The target was a putative 8-oxo-dGTPase from Bacteroidota, with the sequence: MAINQNILVTADAVVFGKENSKCGYLLLIERKNEPFQQCWAFPGGFVEDDEDLRLAAARELEEETGLKISEDKFRQVGAWGTPGRDPRGRTVTIVFTAEVDINDHQLQAADDASDVKWWPLDKLPKLAFDHQEILDAVLKTCY

The starting minibinder had the sequence: SEEEEYEELKKEYEEAEELLKKDPSKNDGIIRLLFKRIKEKLEEGGDPEEIKEYIRQFFRRMGR

Structure prediction before any mutation:
């Protein structure tokens, strides 16, 4: 009775940016590769075998954006696993959120992202995957 | 009734607008996004419990 399961887990970071003590931005990366190439998404990626979920969120955030956040600044929001949410295959993402001051950090896009930006919350681009649904849930439950 | 529930939510939305006028320093991007979501859901007849969640988060962020 072998378990035949091919479900991958990612961790995504919903990071809000403050300027002059006012939260006004959302950190997004522009995807380099398909699916959703050139679309904007939360920083994130696959969880590694020996890595806990919160650590994966912090690692992927730093790798894709240059933003270093202590693990304890993240709040775990929930999980999204609707079949078909990721065209690459069966995935479940675990979502974390944090607030940071945009002036305390330097952004640098990395291998899996073609760009990284603080987007004004009133001018957000269309989001990849189910990330708009995730953002709405963060707003309803965390703020 | 559902009609009474939506009227109560609209009243809370109006109270939120008045509160924000009294404390514009709290009018940040999250507050504006919450307002946008509340207004949209009210106009389309969205799930009242979902609207209540957005309103709760708005008042929490205003310090209520």
């Amino acid at each position: 009775m072998a378990i035949n399961q091919n479900i991958l887990v990612t961790a995504d970071a919903v990071v809000f940016g403050k300027e002059n003590s006012k939260c006004g931005y959302l950190l997004l990366i522009e995807r380099k590769n398909e699916p959703f190439q050139q679309c904007w998404a939360f920083p994130g990626g696959f969880v590694e075998d020996d890595e806990d979920l919160r650590l994966a969120a912090a690692r992927e955030l730093e790798e894709e954006t240059g933003l270093k956040i202590s693990e304890d600044k993240f709040r775990q929001v929930g999980a999204w696993g609707t079949p078909g949410r990721d065209p690459r295959g069966r995935t479940v993402t675990i979502v974390f959120t944090a607030e940071v001051d945009i002036n305390d950090h330097q952004l640098q896009a990395a291998d899996d992202a073609s760009d990284v930006k603080w987007w004004p919350l009133d001018k957000l681009p269309k989001l990849a995957f189910d990330h708009q649904e995730i953002l709405d849930a963060v707003l309803k439950t965390c703020y | 009734s559902e009609e009474e529930e939506y009227e109560e939510l609209k009243k809370e939305y109006e109270e939120a607008e008045e509160l924000l006028k009294k404390d514009p320093s709290k009018n940040d991007g999250i507050i504006r996004l919450l307002f946008k979501r509340i207004k949209e859901k009210l106009e389309e007849g969205g799930d009242p419990e979902e609207i209540k969640e957005y309103i709760r988060q708005f008042f929490r962020r205003m310090g209520r």

All structures and effects on binding described here came from a structure prediction model, and are presumably reasonable estimates rather than measurements.

The first candidate carried S25->E, at a binder loop position that only grazed the target's K22. Predicted binding was about the same, and the starting sequence remained the working design. The glutamate formed a backbone hydrogen bond with K22, which apparently added little.

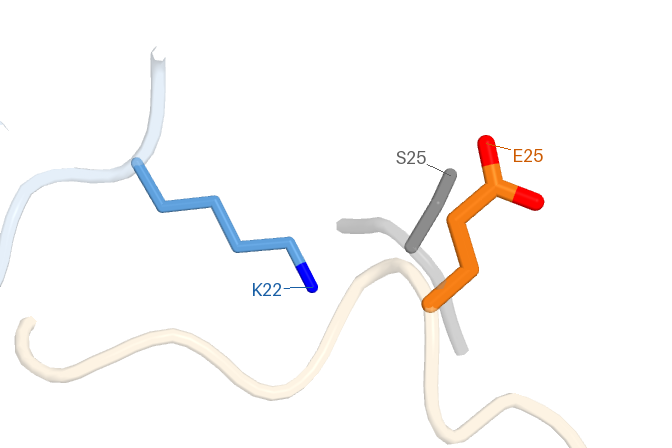
S25->E beside target K22, with the old side chain in gray, the new one in orange and the target in blue. The close-ups each come from a single predicted structure, whose polar contacts are dashed; only those that persist from model to model count as bonds in the text.

In the same loop, D28->L replaced an aspartate that rested against the target's K22. This candidate was predicted to bind worse and could not be placed reliably on the target. A hydrophobic side chain may have suited the neighborhood of the lysine less well than a small acidic one.

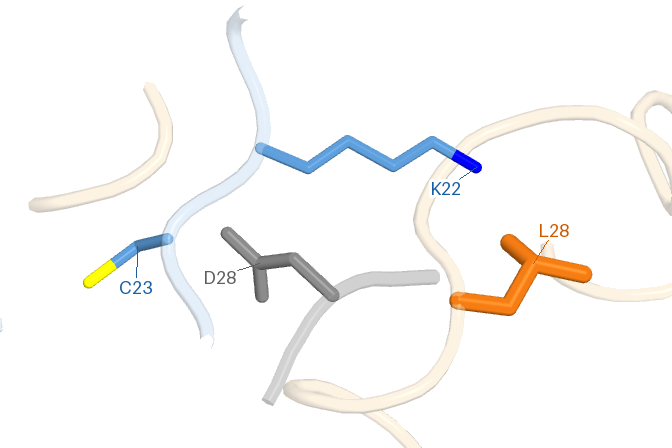
D28->L laid onto the earlier design's pose, with target K22 and C23.

E50->Y altered a glutamate in the binder's third helix that lay against the target's K140 and formed a salt bridge with it. The model predicted worse binding and gave no dependable arrangement of the complex. Loss of the charge pair was a plausible cause, since tyrosine is neutral.

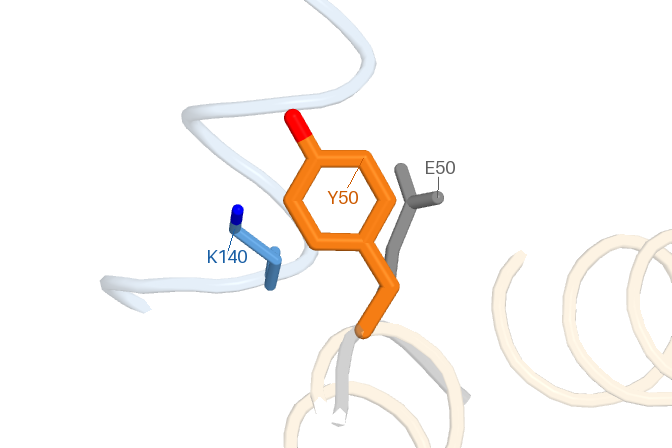
E50->Y with target K140.

The next candidate combined S25->A, I30->N and L33->F. Binder S25 had brushed the target's K22, while in the second helix I30 had nestled among target F16, C23, L139 and Y143, and L33 had touched L139. The combination was predicted to bind worse, with no clear docking position. A polar asparagine in a hydrophobic patch and a bulkier residue at position 33 were both possible causes, but their effects could not be separated.

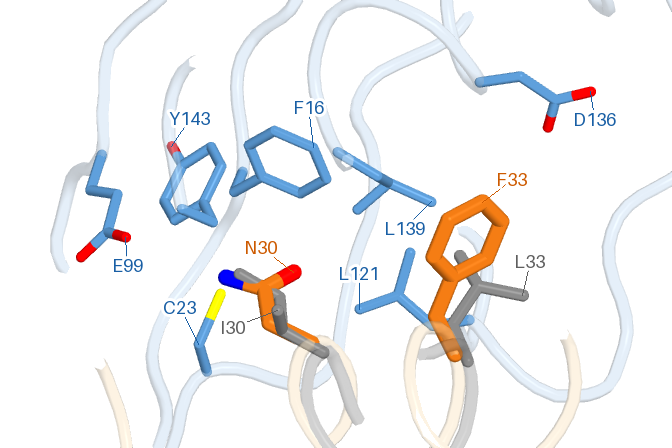
I30->N and L33->F laid onto the earlier design's pose, near target F16, C23, L139 and Y143.

R37->Q exchanged a second-helix arginine that formed a salt bridge with the target's D136. Binding was predicted to be essentially unchanged, and the mutation was not kept. Glutamine scarcely reached D136, which suggested that this salt bridge contributed little.

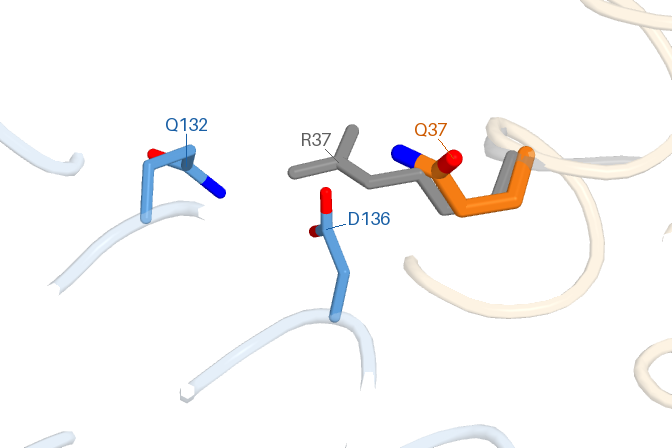
R37->Q with target Q132 and D136.

D28->K reversed the charge of the loop aspartate lying against the target's K22. Worse binding was predicted, and the binder's placement became uncertain. Repulsion between the lysines may have contributed, but because neutral leucine had also fared poorly, loss of the aspartate itself was the simpler explanation.

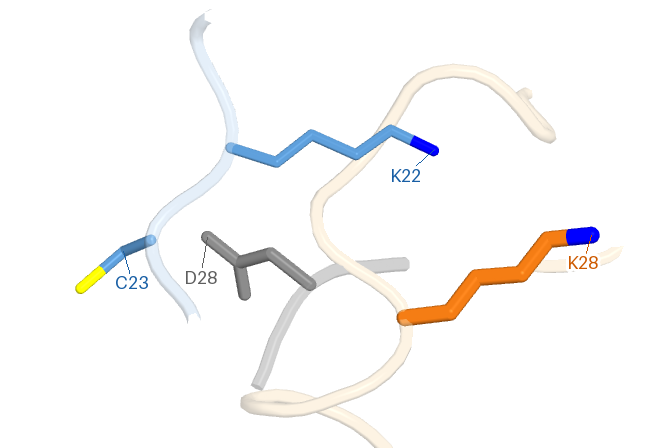
D28->K laid onto the earlier design's pose, with target K22 and C23.

In the third helix, Q57->A shortened a glutamine that touched the target's K140 and Y143 and hydrogen-bonded to the backbone of both. This candidate was predicted to bind far better and became the working design. Alanine retained only the contact with K140, but binder E53 gained a salt bridge to that lysine, and binder R60 settled against Y143. The small side chain probably let the helix seat more favorably, outweighing the lost hydrogen bonds.

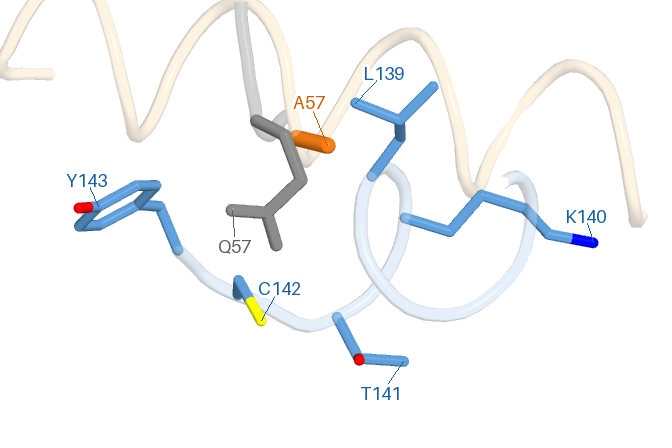
Q57->A beside the target segment from L139 to Y143.

I30->R introduced a charge where the isoleucine, in the new working design, contacted the target's F16 and C23. The prediction was for worse binding. Arginine kept those contacts, reached target L139 and Y143, and paired with target E99, while binder Y54 gained a hydrogen bond to target D136. However, binder D28 lost its packing against K22 and C23, and binder E50 its salt bridge to K140. Fitting a long, charged side chain into this hydrophobic patch seemed to disturb the surrounding interface.

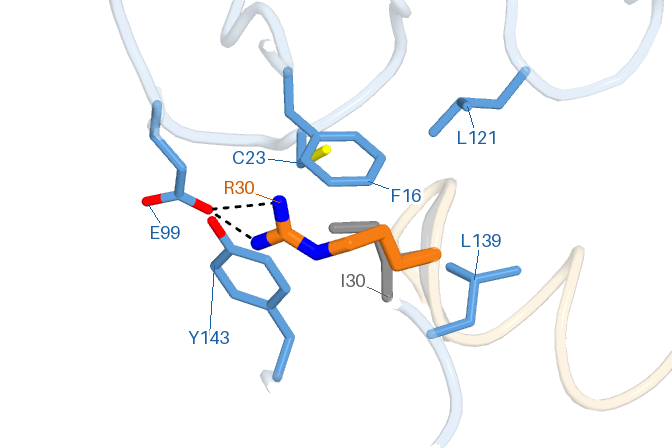
I30->R among target F16, C23, E99, L121, L139 and Y143.

R61->Y replaced a third-helix arginine that formed a salt bridge with target E99 and leaned on target Y143. The candidate was predicted to bind about equally well and was not adopted. Tyrosine preserved the Y143 contact and binder R64 took over the pairing with E99, which may have offset the change. New contacts from binder D28 to the target's C23 backbone and from binder I30 to target L121 brought no evident benefit.

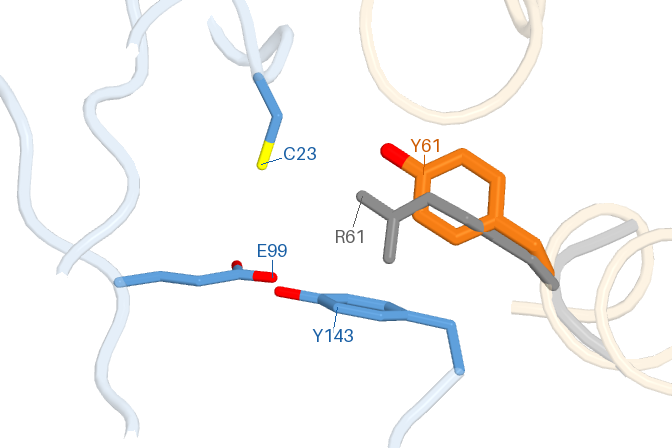
R61->Y with target C23, E99 and Y143.

Y54->F removed the hydroxyl from a third-helix tyrosine that lay against the target's K140. Better binding was predicted, and the mutation joined Q57->A in the working design. Phenylalanine touched target D136 and L139 as well as K140, binder I30 extended to target L121 and L139, and binder S25 gained a backbone hydrogen bond to K22. Some contacts lapsed, including the salt bridge from binder R61 to target E99. Without a polar tip to accommodate, the ring presumably fitted more closely against the target helix.

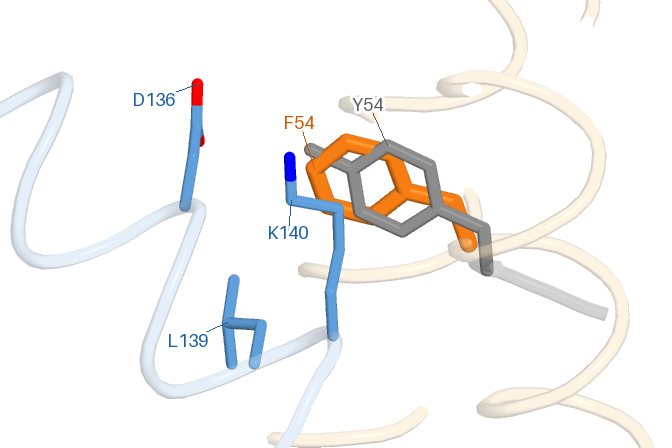
Y54->F with target D136, L139 and K140.

I30->L changed the branching of a side chain that by then contacted target F16, C23, L121, L139 and Y143. The leucine variant was predicted to bind worse. It no longer reached L139, and the hydrogen bond between binder S25 and target K22 disappeared. Since the two isomers are similarly hydrophobic, the patch appeared to discriminate by shape.

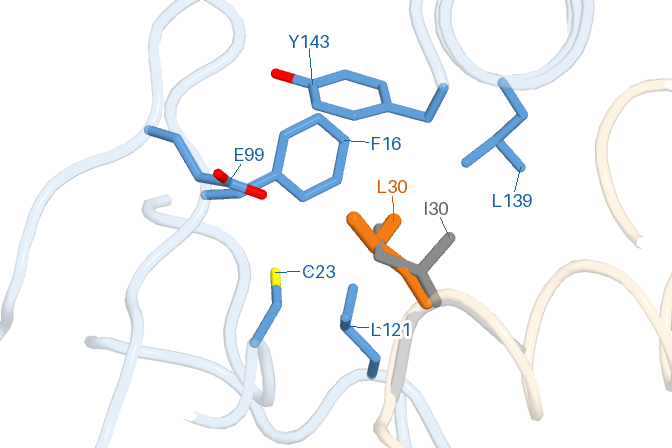
I30->L among target F16, C23, L121, L139 and Y143.

E53->Q neutralized a third-helix glutamate that rested on the target's K140 and formed a salt bridge with it. Predicted binding hardly moved, so the glutamate stayed. Glutamine maintained the contact without the charge pair, perhaps sufficient because binder E50 still offered the lysine an acidic partner.

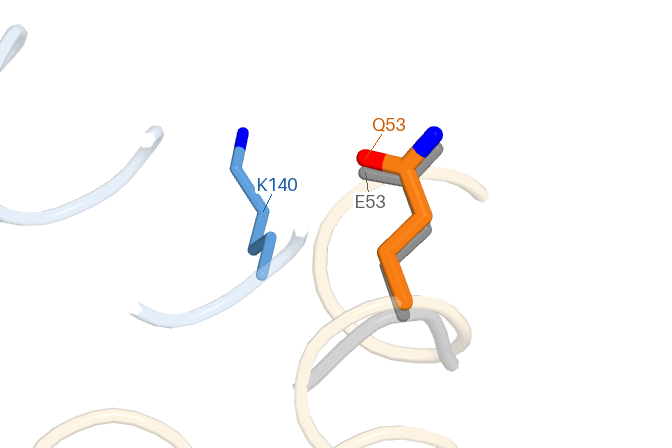
E53->Q with target K140.

F54->W enlarged the ring that lay across target D136, L139 and K140. This candidate was predicted to bind neither better nor worse, and phenylalanine was retained. Tryptophan touched the same residues, while contacts elsewhere were traded: binder R61 gained a hydrogen bond to the target's Y143 backbone, for example, and binder R32 lost a salt bridge to target D122. The site seemed to have room for a larger aromatic group without rewarding it.

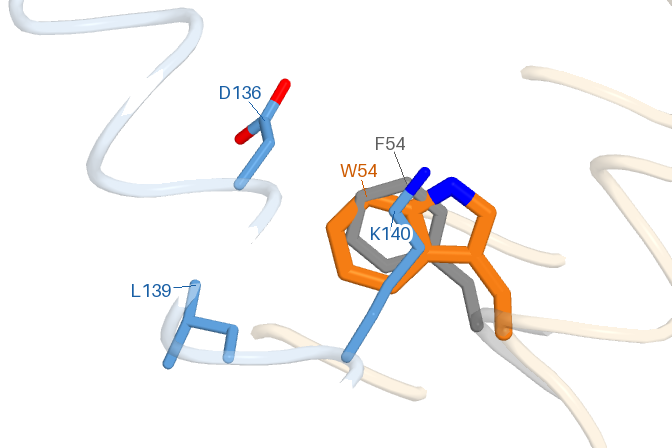
F54->W with target D136, L139 and K140.

S25->E, L34->I and R61->L were then introduced together. Binder S25 had made a backbone hydrogen bond to target K22, L34 in the second helix had only skimmed target L139, and R61 had rested on target Y143. The candidate was predicted to bind better, and all three mutations entered the working design. I34 now packed against L139 and L61 kept the Y143 contact, whereas E25 merely brushed K22 and binder R32 lost its salt bridge to target D122. Improved hydrophobic packing was a reasonable explanation, particularly as S25->E alone had been neutral in the starting design, but no single mutation could be credited.

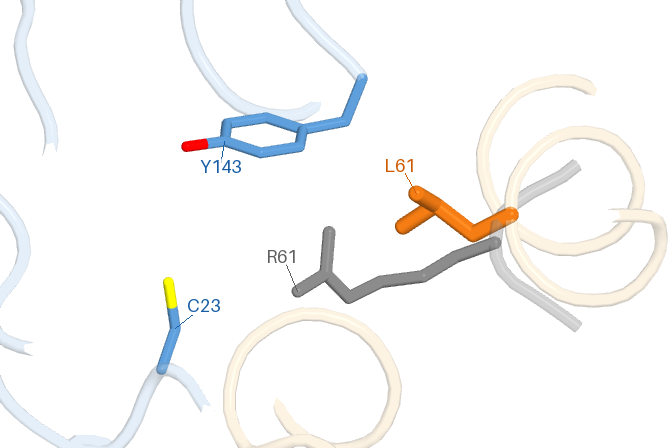
R61->L with target C23 and Y143.

Another candidate combined N27->Y, D28->E and F54->Q. In the binder loop, N27 had lightly touched target K22 and D28 had hydrogen-bonded to the backbone of target C23, while F54 had covered target D136, L139 and K140. Far worse binding was predicted, and no trustworthy placement emerged. Removing the aromatic ring and lengthening the aspartate could each have been costly, although an effect of the new tyrosine could not be excluded.

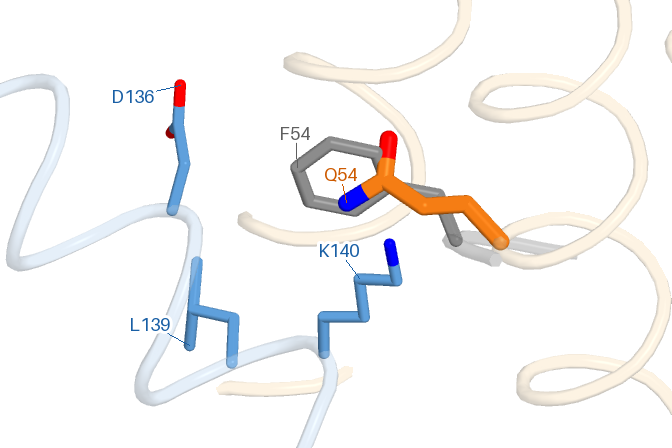
F54->Q with target D136, L139 and K140.

R56->I changed a third-helix arginine that had no persistent contact with the target. The candidate was predicted to bind much as before and was set aside. Isoleucine made no lasting contact either, consistent with a position outside the interface.

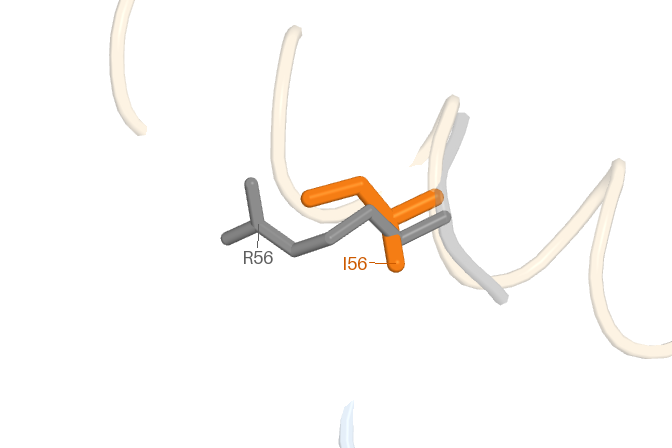
R56->I, with no target residue near enough to be drawn.

In the binder's first helix, E7->A replaced a glutamate that likewise lacked a stable partner on the target. The predicted binding remained similar, and the working design was left as it was. Alanine also stayed clear of the target, which probably explained the indifference.

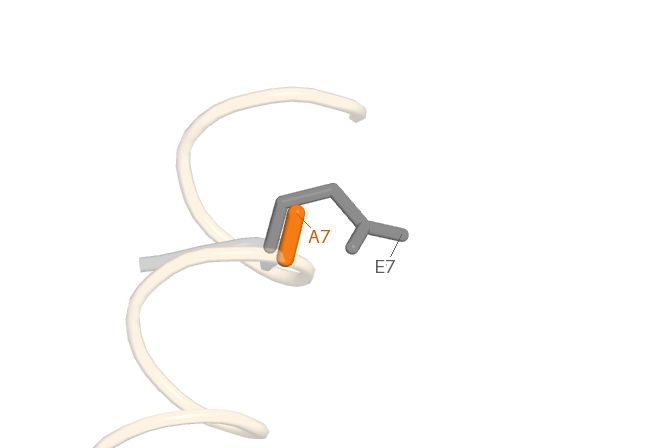
E7->A, with no target residue within drawing distance.

L33->F placed an aromatic ring where a second-helix leucine touched the target's L124 and L139. This candidate was predicted to bind far worse. Phenylalanine kept both contacts and added target L135, and binder R32 regained its salt bridge to target D122. However, binder I30 lost contact with target F16, binder F54 with L139, and binder K41 lost its salt bridge to target D136. The larger ring may have acted as a wedge, gaining local contact while displacing its neighbors.

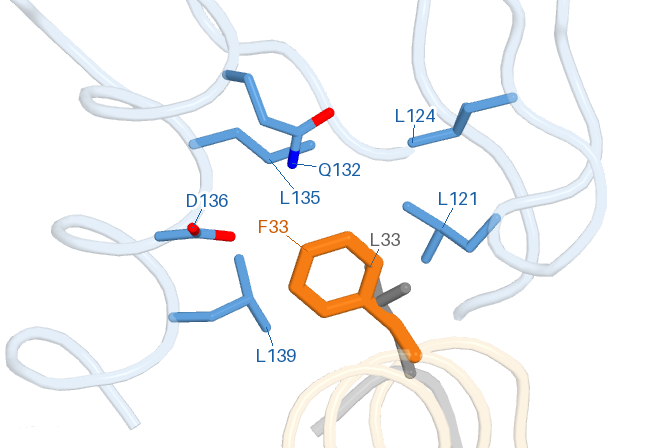
L33->F among target L121, L124, Q132, L135, D136 and L139.

The best design overall carried S25->E, L34->I, Y54->F, Q57->A and R61->L. It was predicted to bind far better than the starting design, with a confidently modelled interface, and had the sequence: SEEEEYEELKKEYEEAEELLKKDPEKNDGIIRLIFKRIKEKLEEGGDPEEIKEFIRAFFRLMGR

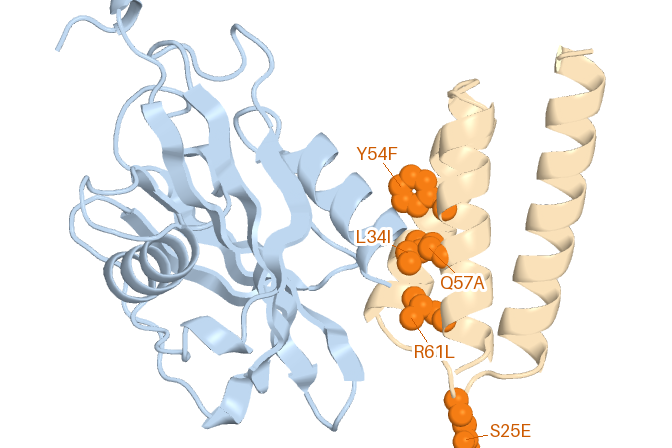
The whole final complex, with the target in pale blue, the binder in pale orange and the side chains that differ from the start as orange spheres.

Taken together, the predictions favored a closely fitted hydrophobic surface against the target's F16, C23, L121, L124, L139 and Y143, supplied by binder I30, L33, I34, F54 and L61. Isoleucine was preferred at position 30 over both leucine and arginine, and leucine at position 33 over the bulkier phenylalanine. Position 54 favored an aromatic ring without a hydroxyl, with phenylalanine and tryptophan about equal. At position 57, alanine was strongly preferred to glutamine, whereas position 61 appeared tolerant, with arginine, tyrosine and leucine all able to lie against Y143.

Around this center, binder D28 and G29 hydrogen-bonded to the backbone of target C23, and the predictions favored keeping both the aspartate at position 28 and the glutamate at position 50, which paired with target K140. Binder R60 also engaged the backbone of target K140 and Y143, and binder K41 paired with target D136, although neither was tested by mutation. The salt bridges of binder R37 and E53 were individually dispensable, and changes at positions 7 and 56 offered nothing. The predictions thus argued against putting charge into the hydrophobic patch, adding bulk at position 33, or replacing D28 or E50, and they favored side chains that let the whole interface fit over those that gained contacts at their neighbors' expense.